The target is a carrier domain-containing protein from Methylopila, possibly one domain of it, and the binder is a nanobody.

Target sequence: MLAGAETLQIDDNSIFSALTTKYGSVRLDEKMSEEKNELLAEISEVLETVVNRRVELRTDMNIVNDLGLDSIAVMNFCMALEDKFDISIPLHDMASVVTVDDLAKTIQALRSNA

Starting nanobody, the first template: EVQLLESGGGLVQPGGSLRLSCAASGRTSRIVIMAWFRQAPGKERELVSEIDFFGSTNYADSVKGRFTISRDNSKNTLYLQMNSLKPEDTAVYYCNAFSMTRAGEFDYWGQGTLVTVSS

Modelled complex:
Amino acid sequence: MLAGAETLQIDDNSIFSALTTKYGSVRLDEKMSEEKNELLAEISEVLETVVNRRVELRTDMNIVNDLGLDSIAVMNFCMALEDKFDISIPLHDMASVVTVDDLAKTIQALRSNA
Amino acid sequence: EVQLLESGGGLVQPGGSLRLSCAASGRTSRIVIMAWFRQAPGKERELVSEIDFFGSTNYADSVKGRFTISRDNSKNTLYLQMNSLKPEDTAVYYCNAFSMTRAGEFDYWGQGTLVTVSS
């Protein structure tokens, strides 16, 4: 049997309604996952233009260590993100970004405050 | 327009220590890399050490284990701690800042500070 929030097979509307009530956080996680995946796709597109290769992003990836970006590449990436999302990213915010998830949250926060 | 002002150079005995400082002013918000270079008489300017905005450092082989680069972002100041100094470390030391803006990439240089290591 798979553990955690793994695949469930739901065969009945009554069971589905009860699971929806009982597992409301699972459905919120799915919606947030879809929004995050869409943002990740946009971030991946920007990254690919900067590094000129395909990159499959995961939220847990380290910007420097996992993506292999030096500081110049990160700065070019930052400026391309500013263009894509019409935001201004202070360099000290980028310096504290470690993972792709951190970057996504930073972009969302800057877009909300714009 | 970034201005860099070095200080801390001087005359020191072999085995001694000095701490160089470089105060940055002006439009410092897009400085990506700061570095120390040095130029001995009759020689080409060479990279000594650099630090990027993540805090990642790099050192020339000739100074590894003896020199430590650091910065204080609250003061926009770059440092070079120089220990176990040797006569071959004698040079004018230059602070360098590399910035990346929408207008382009720019290198800024200080006027230099002289370090003399003499027995």

Both the structures and the outcomes below are computed at the binding interface, not measured, so whether any of these designs really binds is unknown. Residues are numbered sequentially along each chain.

## Round 1: I to T at position 33

The binder's I33, in CDR1, packs against target I72. What happens when this greasy side chain becomes a smaller one carrying a hydroxyl?

Result: The edit is disfavored by the calculation, and the template stays. T33 has no steady contact with the target, and binder F98 also loses its packing on I72, while F54 gains some on S71. A likely reason is that threonine offers too little hydrophobic surface to cover I72.

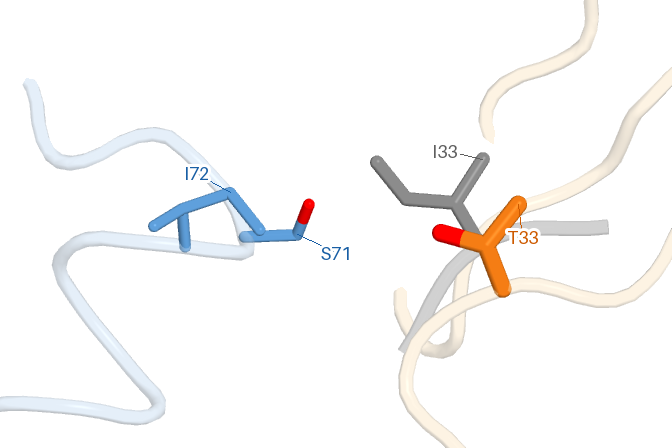
Close-up of I33T, with the old side chain in gray, the new one in orange and target residues S71 and I72 in blue. Here and below, any dashes link polar atoms that lie close in one sampled model; the text goes by what most predictions agree on, which may be fewer bonds.

## Round 2: S to I at position 29

S29, also in CDR1, sits at the edge of the interface and only grazes target L91. Would a larger hydrophobic side chain do more there?

Result: This edit is predicted to be deleterious, and the template is unchanged. The model does not settle on a reliable placement for I29, so its contacts cannot be read and do not explain the outcome.

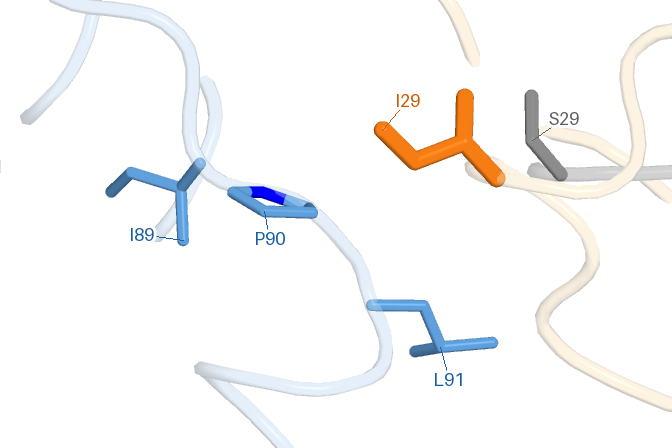
Close-up of S29I near target residues I89, P90 and L91.

## Round 3: S to L at position 29, R to W at position 102

Two edits arrive together. S29 has its slight touch on target L91, while R102, in CDR3, forms salt bridges with target E82 and D83. Can leucine and tryptophan take over?

Result: The calculation strongly disfavors the pair, which is dropped. Neither new side chain is placed with confidence. Tryptophan has no charge to offer the two acids, which may matter, but the round cannot divide the blame between the edits.

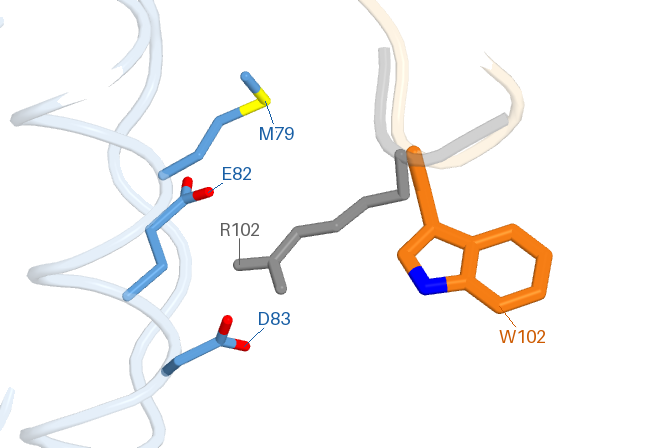
Close-up of R102W, laid onto the earlier design's pose, with target residues M79, E82 and D83.

## Round 4: F to Y at position 53, R to V at position 102

F53, in CDR2, packs on five target residues: S71, V74, L91, M94 and A95. R102 again holds E82 and D83. What if the first gains a hydroxyl and the second becomes a short hydrophobic residue?

Result: Together the edits are predicted to be strongly deleterious, and the template stays. No dependable pose emerges for either residue. Valine cannot form the salt bridges, a plausible part of the loss, but the effect of tyrosine alone remains unknown.

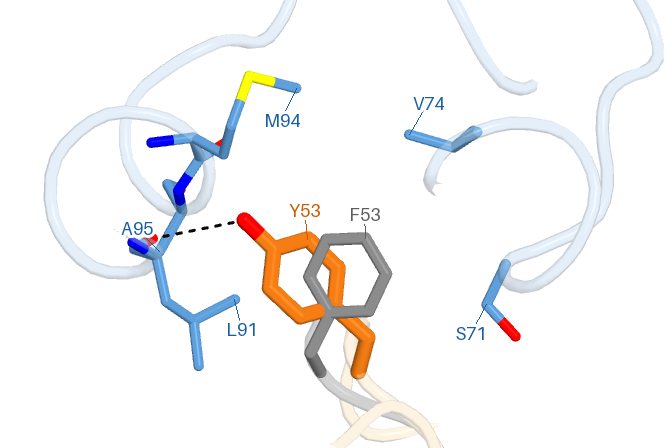
Close-up of F53Y with target residues S71, V74, L91, M94 and A95.

## Round 5: D to A at position 52, T to N at position 101

D52, in CDR2, packs on target S71. T101, in CDR3, makes only marginal contact with target M79. How does the interface take the loss of the acid at 52 alongside a new amide at 101?

Result: The pair is strongly disfavored by the calculation and goes no further. Its binding pose is too uncertain to read contacts from. Alanine removes both the charge and the polarity facing S71, which may contribute, though the two edits are not separated here.

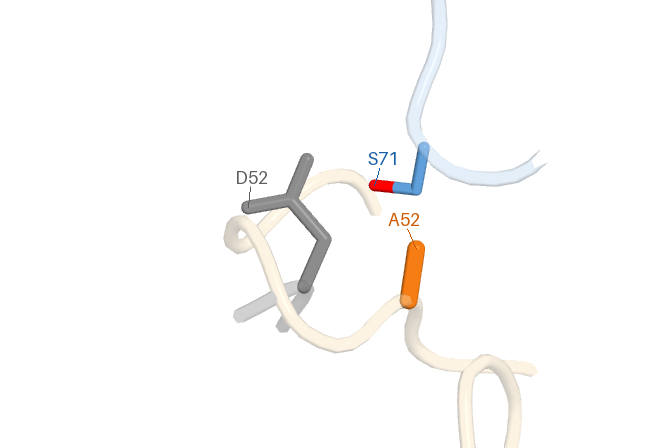
Close-up of D52A with target residue S71.

## Round 6: R to F at position 102

Here R102 changes by itself. Its salt bridges reach target E82 and D83. Can a large aromatic ring replace them?

Result: No; the edit is predicted to be strongly deleterious, and R102 stays in the template. F102 has no trustworthy placement. The likeliest reason is the lost positive charge, since phenylalanine cannot pair with acids.

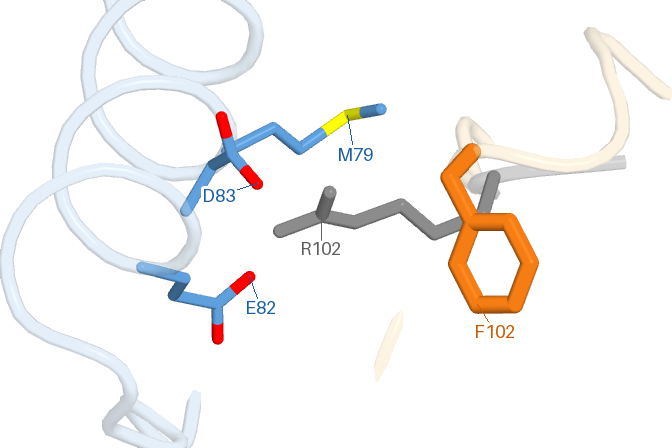
Close-up of R102F with target residues M79, E82 and D83.

## Round 7: F to I at position 98

F98, in CDR3, packs on target I72. Does this spot need an aromatic ring, or will a branched aliphatic side chain serve?

Result: The edit is predicted to be neutral, so the template keeps F98. I98 makes only light contact with I72. Elsewhere, V32 loses its packing on S71 and R102 its salt bridge with E82, while D52 gains a hydrogen bond to S71. These gains and losses may roughly offset each other.

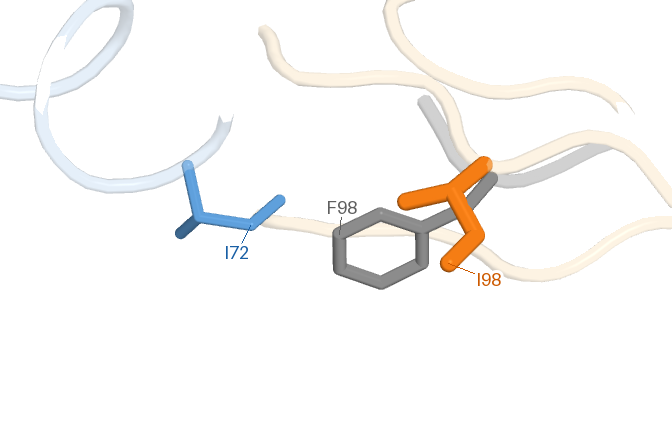
Close-up of F98I with target residue I72.

## Round 8: D to E at position 52

D52 packs on target S71. Glutamate keeps the negative charge but is longer; does the extra reach help?

Result: The calculation disfavors the edit, and D52 remains. E52 still packs on S71 and adds a hydrogen bond to it, yet neighboring F53 loses its packing on S71 and V74. V32 gains contact with I72, and F54 with S71. The longer side chain perhaps disturbs its neighbors more than its new bond repays.

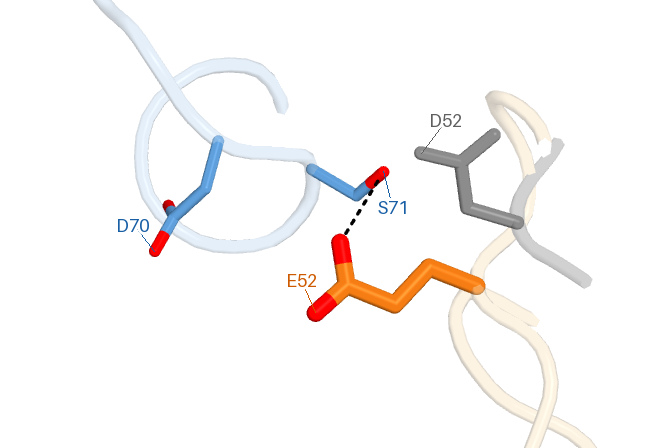
Close-up of D52E with target residues D70 and S71.

## Round 9: V to A at position 32

V32, in CDR1, packs on target S71 and M75. How much does the interface depend on the bulk of this small hydrophobic residue?

Result: A great deal, by this prediction: the edit is strongly deleterious, and the template is kept. The variant's pose is not defined well enough to list contacts. Alanine has less hydrophobic surface to set against M75, a probable cause.

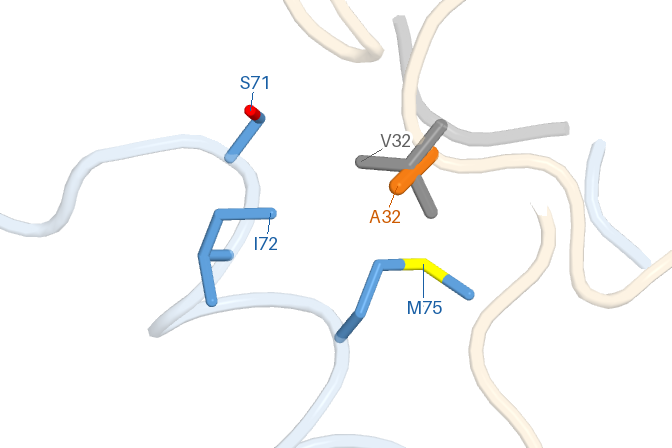
Close-up of V32A with target residues S71, I72 and M75.

## Round 10: I to H at position 33, T to L at position 101

I33 packs on target I72, and T101 lightly touches target M79. What follows if the first becomes a polar ring and the second a hydrophobic chain?

Result: The combination is strongly disfavored by the calculation and is not kept. The prediction leaves both new residues without a clear position. Histidine is a more polar partner for I72 than isoleucine, which may hurt, but the share due to L101 cannot be told.

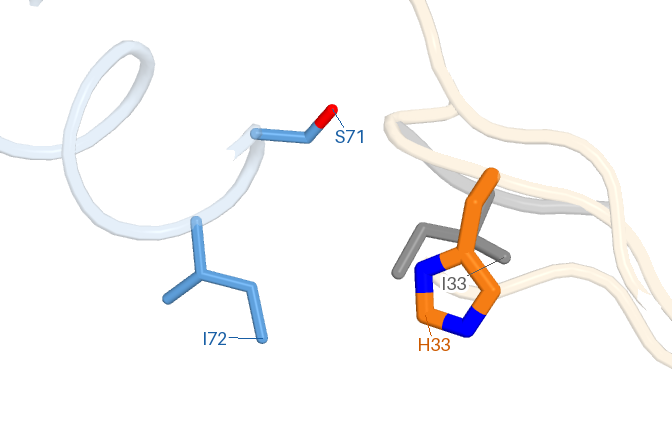
Close-up of I33H with target residues S71 and I72.

## Round 11: S to D at position 29, R to K at position 102

S29 grazes target L91, and R102 bridges target E82 and D83. This time the first gains a negative charge, while the second keeps its positive charge on a different side chain. Does the pair hold the site?

Result: The pair is favored by the calculation, and both edits enter the template. K102 keeps the salt bridge with D83 but not the one with E82, and D29 touches L91 as lightly as serine did. R30's side chain gains a hydrogen bond to the backbone of target I89. Retaining a positive charge near the acids plausibly helps, but neither edit can be credited alone.

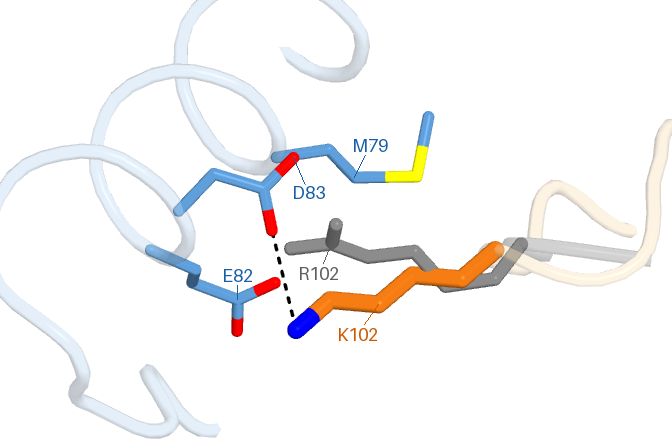
Close-up of R102K with target residues M79, E82 and D83.

## Round 12: D to N at position 107

D107 lies in CDR3 but has no steady contact with the target. Does removing its charge matter?

Result: The edit is predicted to be neutral, and the template keeps D107. N107 has no steady target contact either, which fits a position away from the interface.

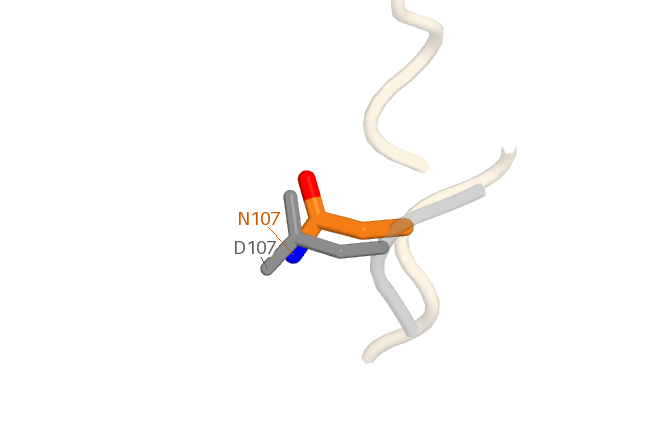
Close-up of D107N, with no target residue close enough to be drawn.

## Round 13: R to I at position 30, V to S at position 32

In the current template, R30 packs on target M75, forms a salt bridge with E82 and hydrogen-bonds to the backbone of I89. V32 packs on S71 and M75. What if the charged residue turns greasy and the greasy one polar?

Result: Both edits together are predicted to be strongly deleterious, and neither is carried forward. The computed complex gives no firm position for I30 or S32. Isoleucine cannot make arginine's polar contacts, and serine is a poor hydrophobic partner for M75; either could account for the loss.

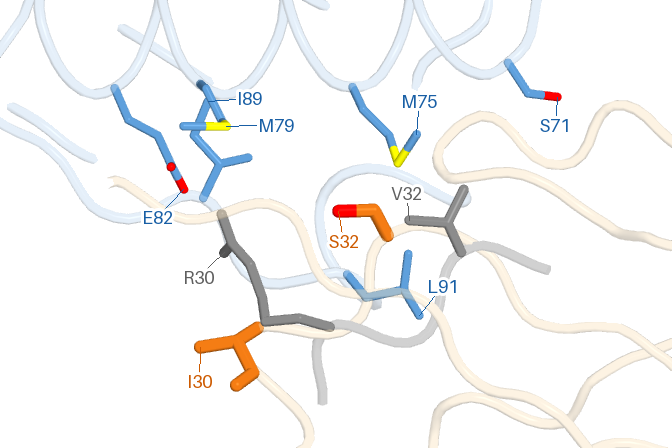
Close-up of R30I and V32S with target residues S71, M75, M79, E82, I89 and L91.

## Round 14: D to N at position 52

D52 packs on target S71. Asparagine is nearly the same size but uncharged; is shape enough?

Result: Apparently not, as the calculation disfavors the edit and D52 stays. N52 still packs on S71, so the listed contacts do not explain the drop. The missing negative charge is one possible reason.

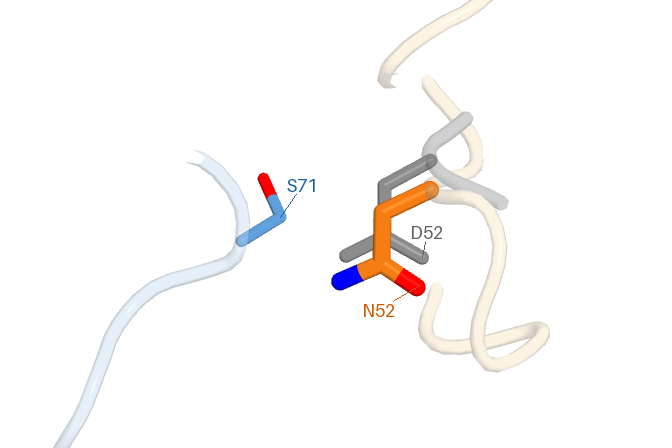
Close-up of D52N with target residue S71.

## Round 15: I to F at position 33

I33 packs on target I72. Could a larger, aromatic hydrophobic residue cover it better?

Result: The edit is strongly disfavored by the calculation, and I33 is retained. F33 does still pack on I72, so contact alone is not what counts. The ring may simply be too bulky for this place.

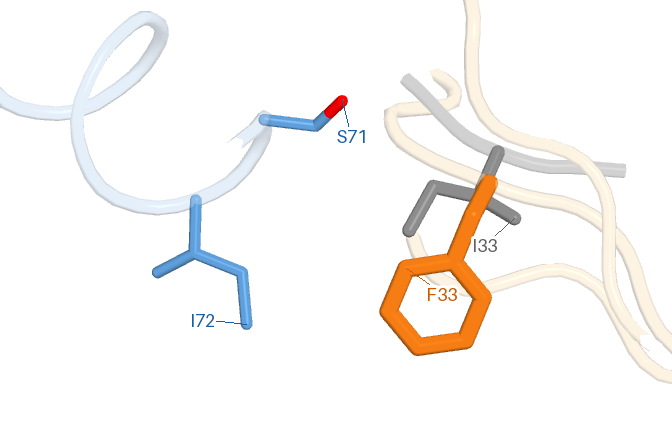
Close-up of I33F with target residues S71 and I72.

## Round 16: F to L at position 54

F54, in CDR2, packs on target V64, V74 and A95. What does a smaller, non-aromatic hydrophobic side chain do here?

Result: The edit is strongly favored by the calculation, and L54 joins the template. L54 keeps V74 and A95, gives up V64 and gains S71, while D52 now hydrogen-bonds to S71. Leucine's smaller size may suit this patch better while staying hydrophobic.

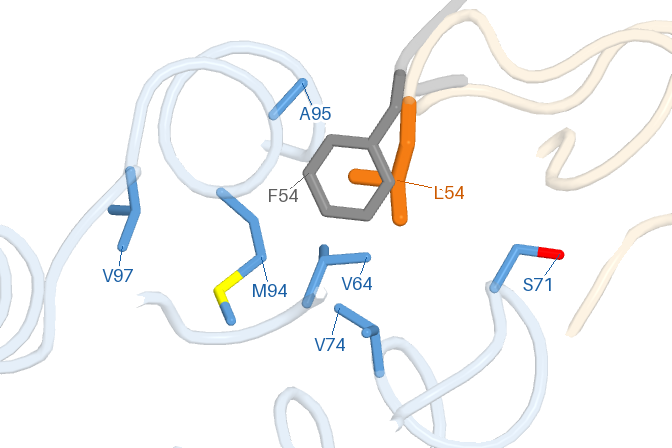
Close-up of F54L with target residues V64, S71, V74, M94, A95 and V97.

## Round 17: D to S at position 29, K to G at position 102

D29 lightly touches target L91, and K102 holds a salt bridge with target D83. Can the template spare both charges?

Result: The pair is predicted to be deleterious, and the template stands. S29 touches L91 much as before, but G102 only brushes M79, and R30 loses its hydrogen bond to the backbone of I89. Glycine has no side chain to pair with D83, a likely factor, though the two edits are not separated.

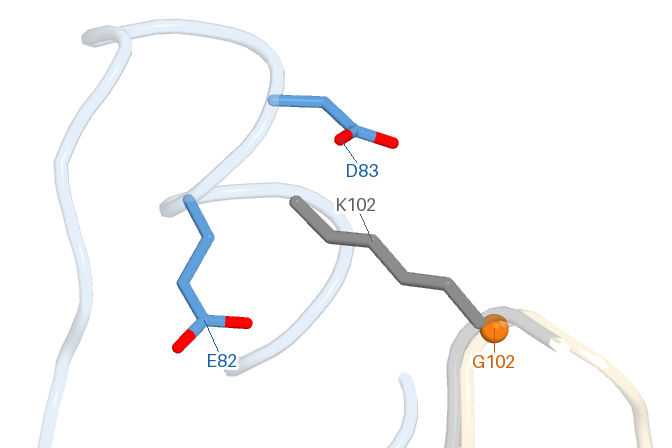
Close-up of K102G with target residues E82 and D83.

## The final design

The best design overall is the template from round 16, carrying D29, K102 and L54. It is predicted to be far better than the start.

Final sequence: EVQLLESGGGLVQPGGSLRLSCAASGRTDRIVIMAWFRQAPGKERELVSEIDFLGSTNYADSVKGRFTISRDNSKNTLYLQMNSLKPEDTAVYYCNAFSMTKAGEFDYWGQGTLVTVSS

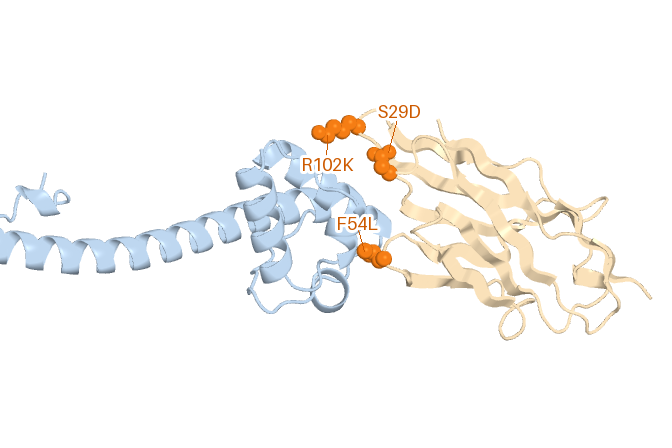
The whole final complex, with the target in pale blue, the binder in pale orange and the side chains that differ from the start as orange spheres.

## What does this target want from a binder?

The predictions favor a hydrophobic center with positive charge beside it. At position 33, isoleucine outranks threonine and phenylalanine, so a mid-sized aliphatic side chain looks best against target I72. V32 should keep its bulk, since alanine is strongly disfavored. Leucine is the better choice at 54, while F53 makes broad contacts but is never tested alone. F98 tolerates isoleucine.

Position 102 wants a positive charge facing target E82 and D83: phenylalanine alone fails badly, and every other uncharged replacement fails in company. Lysine succeeds only alongside D29, so its own merit over arginine is unproven. R30 reaches M75, E82 and I89 and seems worth keeping, though its one test is shared with V32.

At position 52, aspartate is preferred to both glutamate and asparagine, which points to its size and charge together. Isoleucine at 29 is best avoided, and D107 appears to matter little.